# Editing a nanobody against a Roadblock/LAMTOR2 domain protein

Target, a Roadblock/LAMTOR2 domain-containing protein from Actinomycetota: MLCSVMDAQQALADLTEISSQIQAAVIFDAKGKVTGSTLADPARAAGLVETASELLSAAEGLKSGNSELTQLEVATGEGSVFVVRDGATSILATTGSNPTVGLVFYDLKSALRSIKAKPTPARKPAARKKTAAASKKKTAARKPTTRKKPDAP

Starting nanobody (VHH), the binder: QVQLVESGGGLVQAGGSLRLACIASGRTEDLYISAWFRQAPGKEREFVAAISNSGDLTYYGESVKGRFTISRDNAKNTVYLQMNRLKPEDTAVYFCAALDPRGGFGYSPGEKYFWGQGTQVTVSS

Computed backbone of the complex, before any changes:
Amino acid sequence: MLCSVMDAQQALADLTEISSQIQAAVIFDAKGKVTGSTLADPARAAGLVETASELLSAAEGLKSGNSELTQLEVATGEGSVFVVRDGATSILATTGSNPTVGLVFYDLKSALRSIKAKPTPARKPAARKKTAAASKKKTAARKPTTRKKPDAP
Amino acid sequence: QVQLVESGGGLVQAGGSLRLACIASGRTEDLYISAWFRQAPGKEREFVAAISNSGDLTYYGESVKGRFTISRDNAKNTVYLQMNRLKPEDTAVYFCAALDPRGGFGYSPGEKYFWGQGTQVTVSS
């Protein structure tokens, strides 16, 4: 699972604080399971996800090659629905009429980035535990001071 | 264009079980989510459980998690709510609901459900 309920709810809280245009937003995983929602009614959130998933699937059927559809907007007479997909995590949002489309997409992508930044593949890399020790870590990583700023360009 | 009919309500002792059924007819292939809600006297309607059209995804209200199970049989256009370990506070009219896809994007929450007539569940003692 790439997204927990707590991380998704925090991303939605941040999203609603910065966006005045988004009316409802729902985060869901690759299986279509709701992992976060601004809606009090869980069935409503799930229904939005079902509709968004069908729209994404239909749009994917129109493309050729291996490119993956990553965003979609559907405008209706009462407002717009936006869907952004980033790997296994997706977000949808609804707005009223005449949204600032680029800003809505920017805000949704930012929310998704905040979720992905949190779930890092752990790993202790295992095999180095007992070795943390000594020898290798000290590797070059510790000489960062060499990176001045550079400098130019 | 969808009609929903609930059955299975009744009187049961605390600790007992009941199974509600909701049979849908009409244009059922257009529905995305089926759900159960309940309303006790003097209280607002409360979400109980929901299930995706495929049956693969389920959602539960916190007060019923672990005790209630929603399921569906699409060949019979029927959604079930198995209620175990019933408590007096589960006493309510239970409504079957289904989400109308024409308003599936949720611009006005609540007004896009088809609703059944409700079935009474009473848990004594």

The site combines a helical stretch of the target (P42 to L55), strand residues such as V81 and T94, and loop residues including K31 to V34, D41 and E78. Numbering runs sequentially along each chain and follows no antibody scheme.

All structures and binding effects here are computed, not measured. Each trial edits the binder and is compared with the parent sequence, the best design up to that point.

## Trial 1: L57F

L57F is predicted to impair binding. In CDR2, L57 rests against target loop residues G32 and K33. Phenylalanine keeps these contacts and also reaches target K31, so the contacts alone do not explain the loss. The edit is dropped.

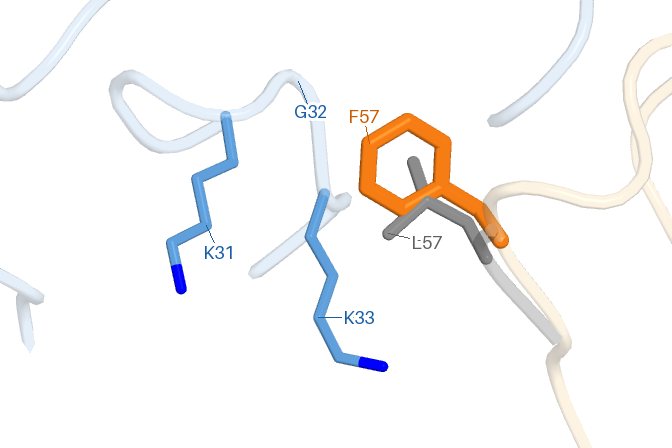
L57F beside target K31, G32 and K33, with the old side chain gray, the new one orange and target residues blue, as in all close-ups. Dashes in these pictures mark polar contacts in a single prediction; the text follows the consensus of the predictions, so the two can differ.

## Trial 2: L57T

With L57T, predicted affinity falls sharply. No reliable pose emerges, so there are no new contacts to inspect. Threonine is shorter than leucine and branches next to the backbone, which may fit poorly against target G32 and K33. The parent sequence stays.

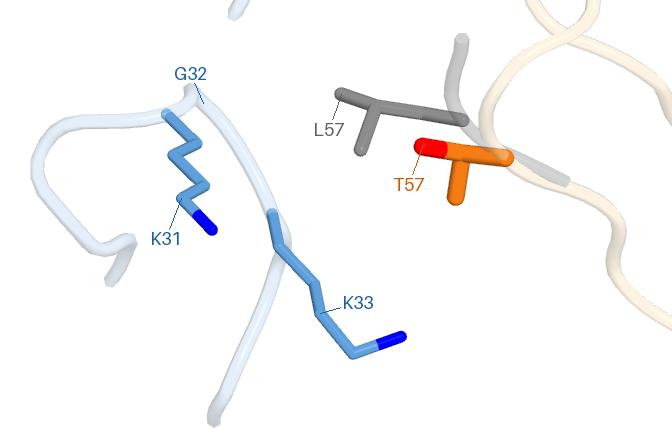
L57T with target K31, G32 and K33.

## Trial 3: Y107F

Y107F gives a predicted gain. The CDR3 tyrosine only grazes target R44 and T94, whereas phenylalanine lies against target E78, G79, S80, V81 and T94. Removing the hydroxyl probably lets the ring settle on this largely strand-built surface without burying a polar group. Y107F enters the parent sequence.

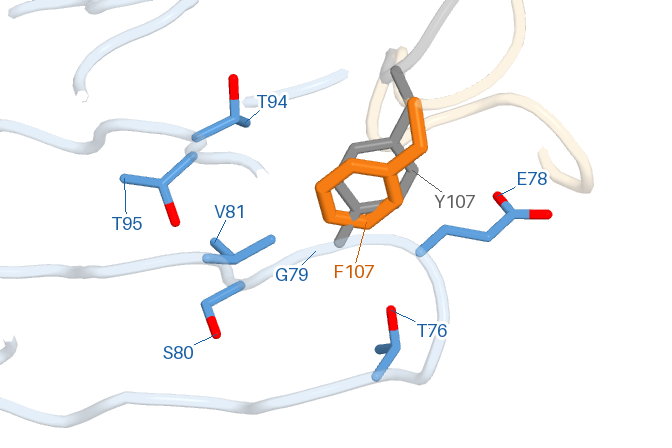
Y107F with target T76, E78 to V81, T94 and T95.

## Trial 4: Y32S

Y32S leaves predicted affinity about level. In CDR1, Y32 contacts target T51 and hydrogen-bonds to target E54, while serine merely brushes target E50. The ring and its hydrogen bond apparently add little, perhaps because water serves an exposed glutamate equally well. The edit is not kept.

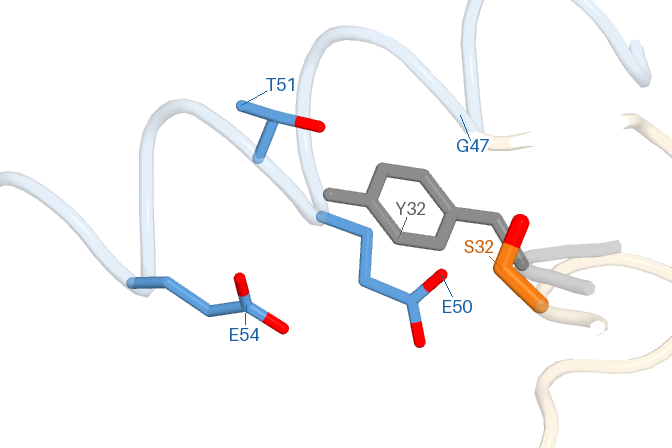
Y32S with target G47, E50, T51 and E54.

## Trial 5: I33V + L57N

I33V + L57N is predicted to improve binding. In CDR1, valine keeps the isoleucine's contacts with target A43 and A46 but gives up G47 and E50. In CDR2, asparagine still lies against target K33 and adds hydrogen bonds to the backbone of target K31 and G32, which leucine's side chain cannot form. These bonds are a plausible source of the gain, but neither edit is tested alone. Both are carried forward.

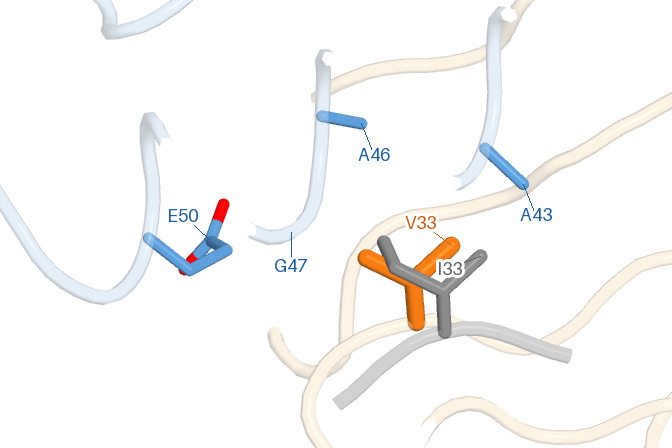
I33V with target A43, A46, G47 and E50.

## Trial 6: F105Y + Y113D

A large predicted loss follows F105Y + Y113D, both in CDR3. Residue 105 moves from target T51 and V81 to L39 and L48. Y113 hydrogen-bonds to target D41 and lies against D41, A43 and R44; aspartate trades all this for a salt bridge with R44. The pose shifts, and binder Y32 loses target T51. A hydroxyl in a nonpolar patch or an acid near target D41 could be responsible. Neither edit is kept.

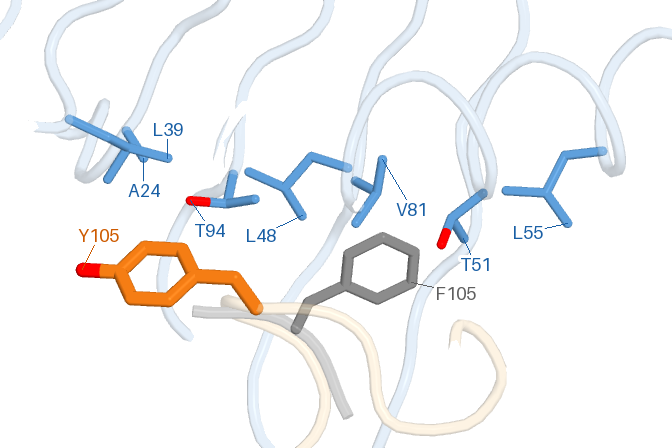
F105Y with target A24, L39, L48, T51, L55, V81 and T94.

## Trial 7: T58S + Y113R

Predicted affinity falls with T58S + Y113R. CDR2 residue 58 keeps its backbone hydrogen bond to target K33. R113 forms a salt bridge with target D41 but lacks the tyrosine's packing on A43 and R44. The lost packing, or a positive charge near target R44, seems the likelier cause, though T58S cannot be excluded. The pair is discarded.

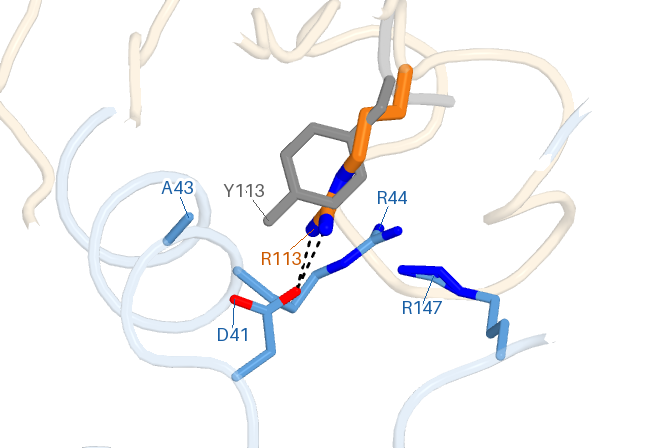
Y113R with target D41, A43, R44 and R147.

## Trial 8: Y59H + F107L

Y59H + F107L is predicted to impair binding severely, and no dependable pose is found. In the parent sequence, Y59 of CDR2 lies against target K33, V34 and A46 and hydrogen-bonds to the V34 backbone. Histidine may be too short to do both. F107 only skims target Q23 in this model of the parent sequence, so its placement is uncertain. Either edit could contribute, and both are dropped.

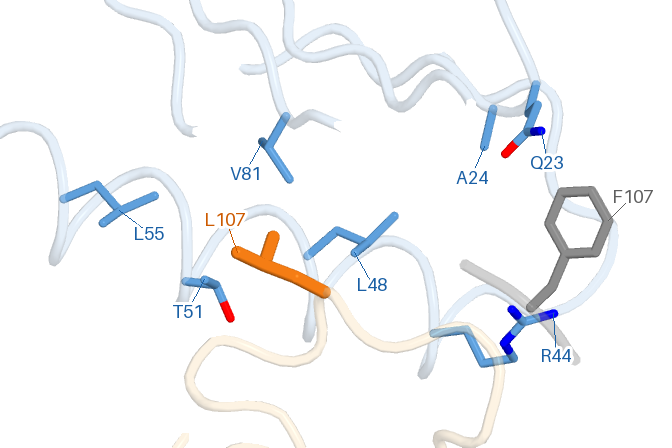
F107L, laid onto the parent sequence's pose, with target Q23, A24, R44, L48, T51, L55 and V81.

## Trial 9: V33S

V33S produces a steep predicted loss. Valine covers target A43 and A46, while serine leaves them and hydrogen-bonds to target E50. Binder N53 gains a backbone hydrogen bond to E50 and binder Y59 reaches target P42, but binder Y32 loses its packing on target E50, T51 and E54. The new polar contacts appear to be a poor exchange for nonpolar cover over the alanines. V33 stays.

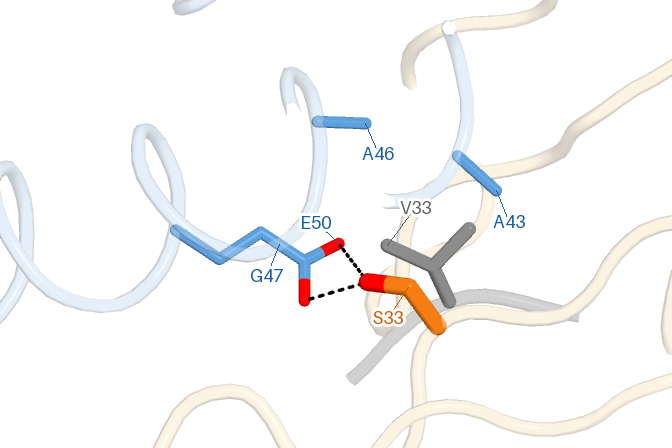
V33S with target A43, A46, G47 and E50.

## Trial 10: Y32I + Y59D

For Y32I + Y59D, predicted affinity falls a long way, with no trustworthy pose. The edits remove the tyrosine that meets target E50, T51 and E54 and the one that meets target K33, V34 and A46. Since position 32 tolerates serine, suspicion falls on Y59D, whose short, charged side chain is unlikely to span the same surface. Isoleucine at 32 could also hurt. Neither is retained.

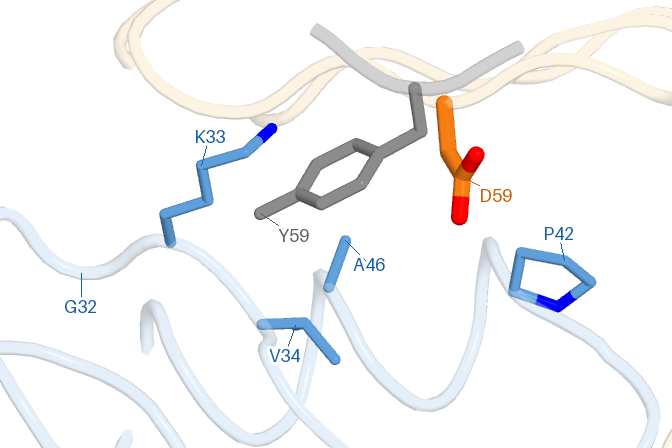
Y59D with target G32, K33, V34, P42 and A46.

## Trial 11: N57S + F105I

N57S + F105I is a predicted loss. Serine still touches target K33 but lacks the asparagine's hydrogen bonds to the K31 and G32 backbone. I105 makes no stable target contact, where phenylalanine meets T51 and V81, although binder F107 picks up target T76. With contacts lost at both positions, this trial alone cannot separate the edits. The parent sequence stands.

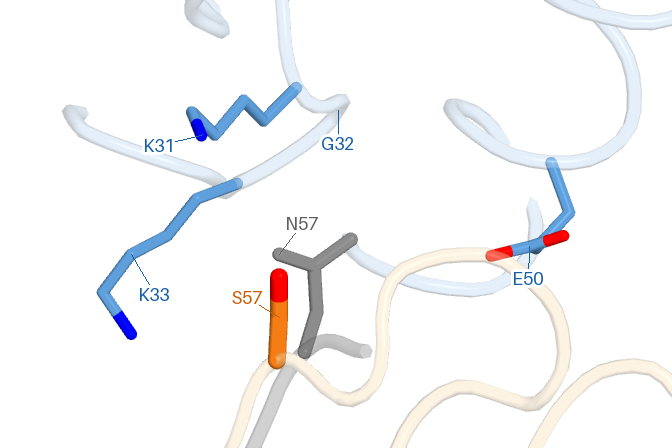
N57S with target K31, G32, K33 and E50.

## Trial 12: F105I

Predicted affinity holds roughly steady with F105I alone. Isoleucine keeps target V81 and gives up T51. Binder E111 comes to rest against target R44, but also near the like-charged D41. An aromatic ring seems dispensable at 105, which points to N57S as the main cause of the previous loss. F105I is not adopted.

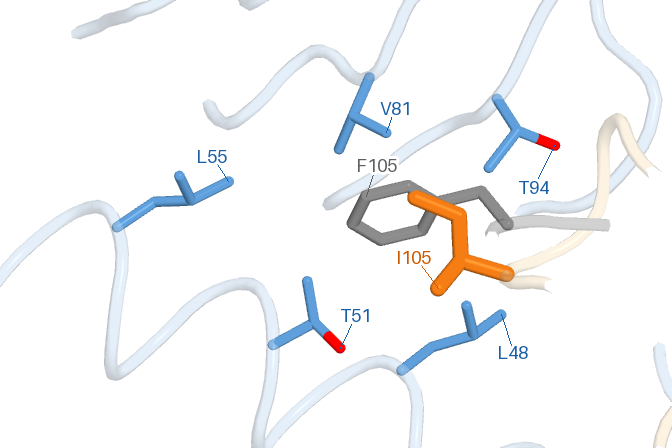
F105I with target L48, T51, L55, V81 and T94.

## Trial 13: Y59E + Y113N

Y59E + Y113N brings a large predicted loss and no credible pose. Both tyrosines combine packing with a hydrogen bond, Y59 to the target V34 backbone and Y113 to target D41. Glutamate and asparagine can form hydrogen bonds but offer much less nonpolar surface, which may explain the result. Their shares are unknown, and both edits are dropped.

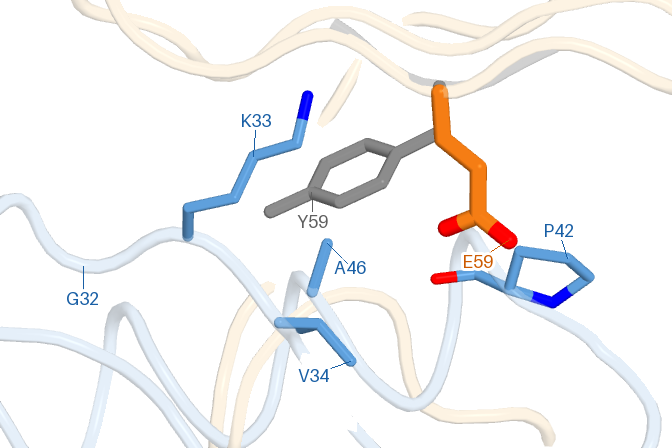
Y59E, laid onto the parent sequence's pose, with target G32, K33, V34, P42 and A46.

## Trial 14: Y32A + P101L

Predicted affinity rises with Y32A + P101L. Alanine keeps contact with target E50 but gives up T51 and E54, including the hydrogen bond. In CDR3, P101 scarcely reaches target T51, whereas leucine lies against E50 and E54, presumably along their aliphatic stems. Binder S54 gains a hydrogen bond to target E50, and binder F105 reaches target T76. Alanine may make room for leucine, though neither edit is isolated. Both join the parent sequence.

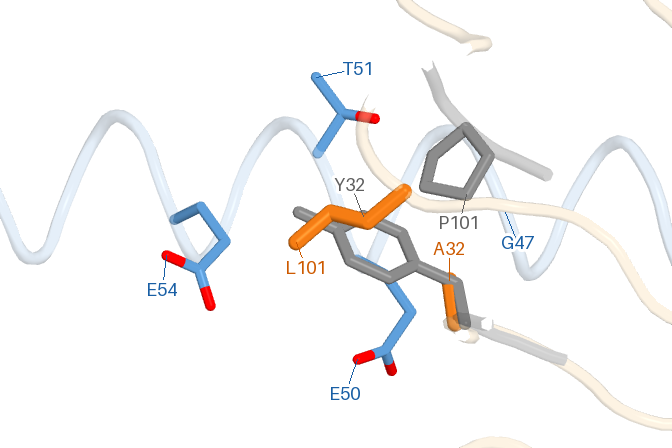
Y32A + P101L with target G47, E50, T51 and E54.

## Trial 15: V33L + A35V

V33L + A35V, both in CDR1, is predicted to impair binding greatly. L33 meets target A43 and A46 just as valine does, and V35 presses on A43, which alanine hardly touches. Binder F47 also reaches target A43, but binder A50 loses it. The hydrogen bond from binder S54 to target E50 disappears, as does the contact of binder F105 with target T76. The combined bulk probably crowds the helix and disturbs neighboring contacts. The pair is discarded.

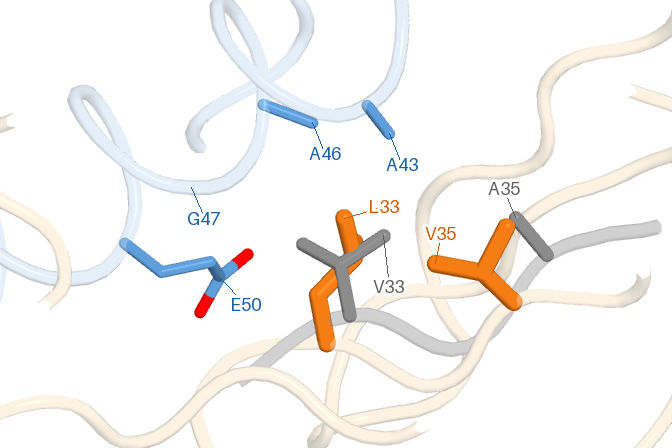
V33L + A35V with target A43, A46, G47 and E50.

## The best design

The best design comes from trial 14 and carries Y32A + I33V + L57N + P101L + Y107F. Its predicted binding is far better than that of the starting nanobody, and its interface is modelled with confidence.

Final sequence: QVQLVESGGGLVQAGGSLRLACIASGRTEDLAVSAWFRQAPGKEREFVAAISNSGDNTYYGESVKGRFTISRDNAKNTVYLQMNRLKPEDTAVYFCAALDLRGGFGFSPGEKYFWGQGTQVTVSS

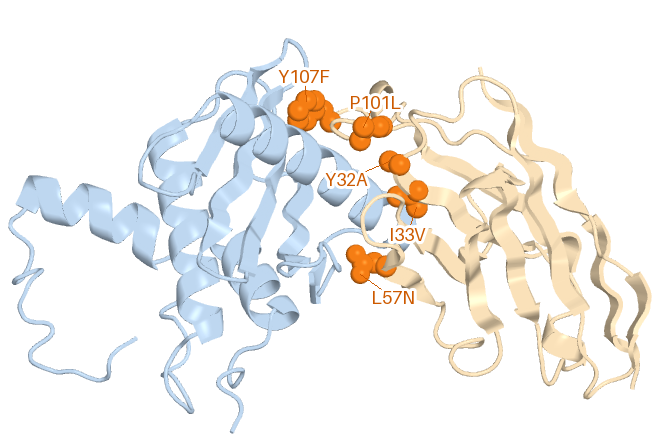
The whole final complex, with the target pale blue, the binder pale orange and side chains that differ from the start as orange spheres.

## What this target wants from a binder

Along the target helix, the predictions favor a compact nonpolar side chain at binder 33, such as valine, over target A43 and A46. They also favor alanine at 32 paired with leucine at 101, beside target E50 and E54, where binder S54 hydrogen-bonds to E50.

At the target's K31 to V34 loop, the predictions favor reaching the backbone, through asparagine at binder 57, the main chain of 58 and tyrosine at 59. Tyrosine is also preferred at binder 113, where it meets target D41, A43 and R44, with binder E111 forming a salt bridge to R44. The support for both tyrosines comes from paired edits only.

Near target V81 and T94, nonpolar side chains are favored: phenylalanine over tyrosine at binder 107, and phenylalanine or isoleucine at 105.

The predictions argue against serine at binder 33, added bulk at 33 and 35 together, and phenylalanine, threonine or probably serine at 57. Swapping the tyrosine at 59 or 113 for a charged or smaller polar residue also looks unfavorable, even when a new salt bridge forms.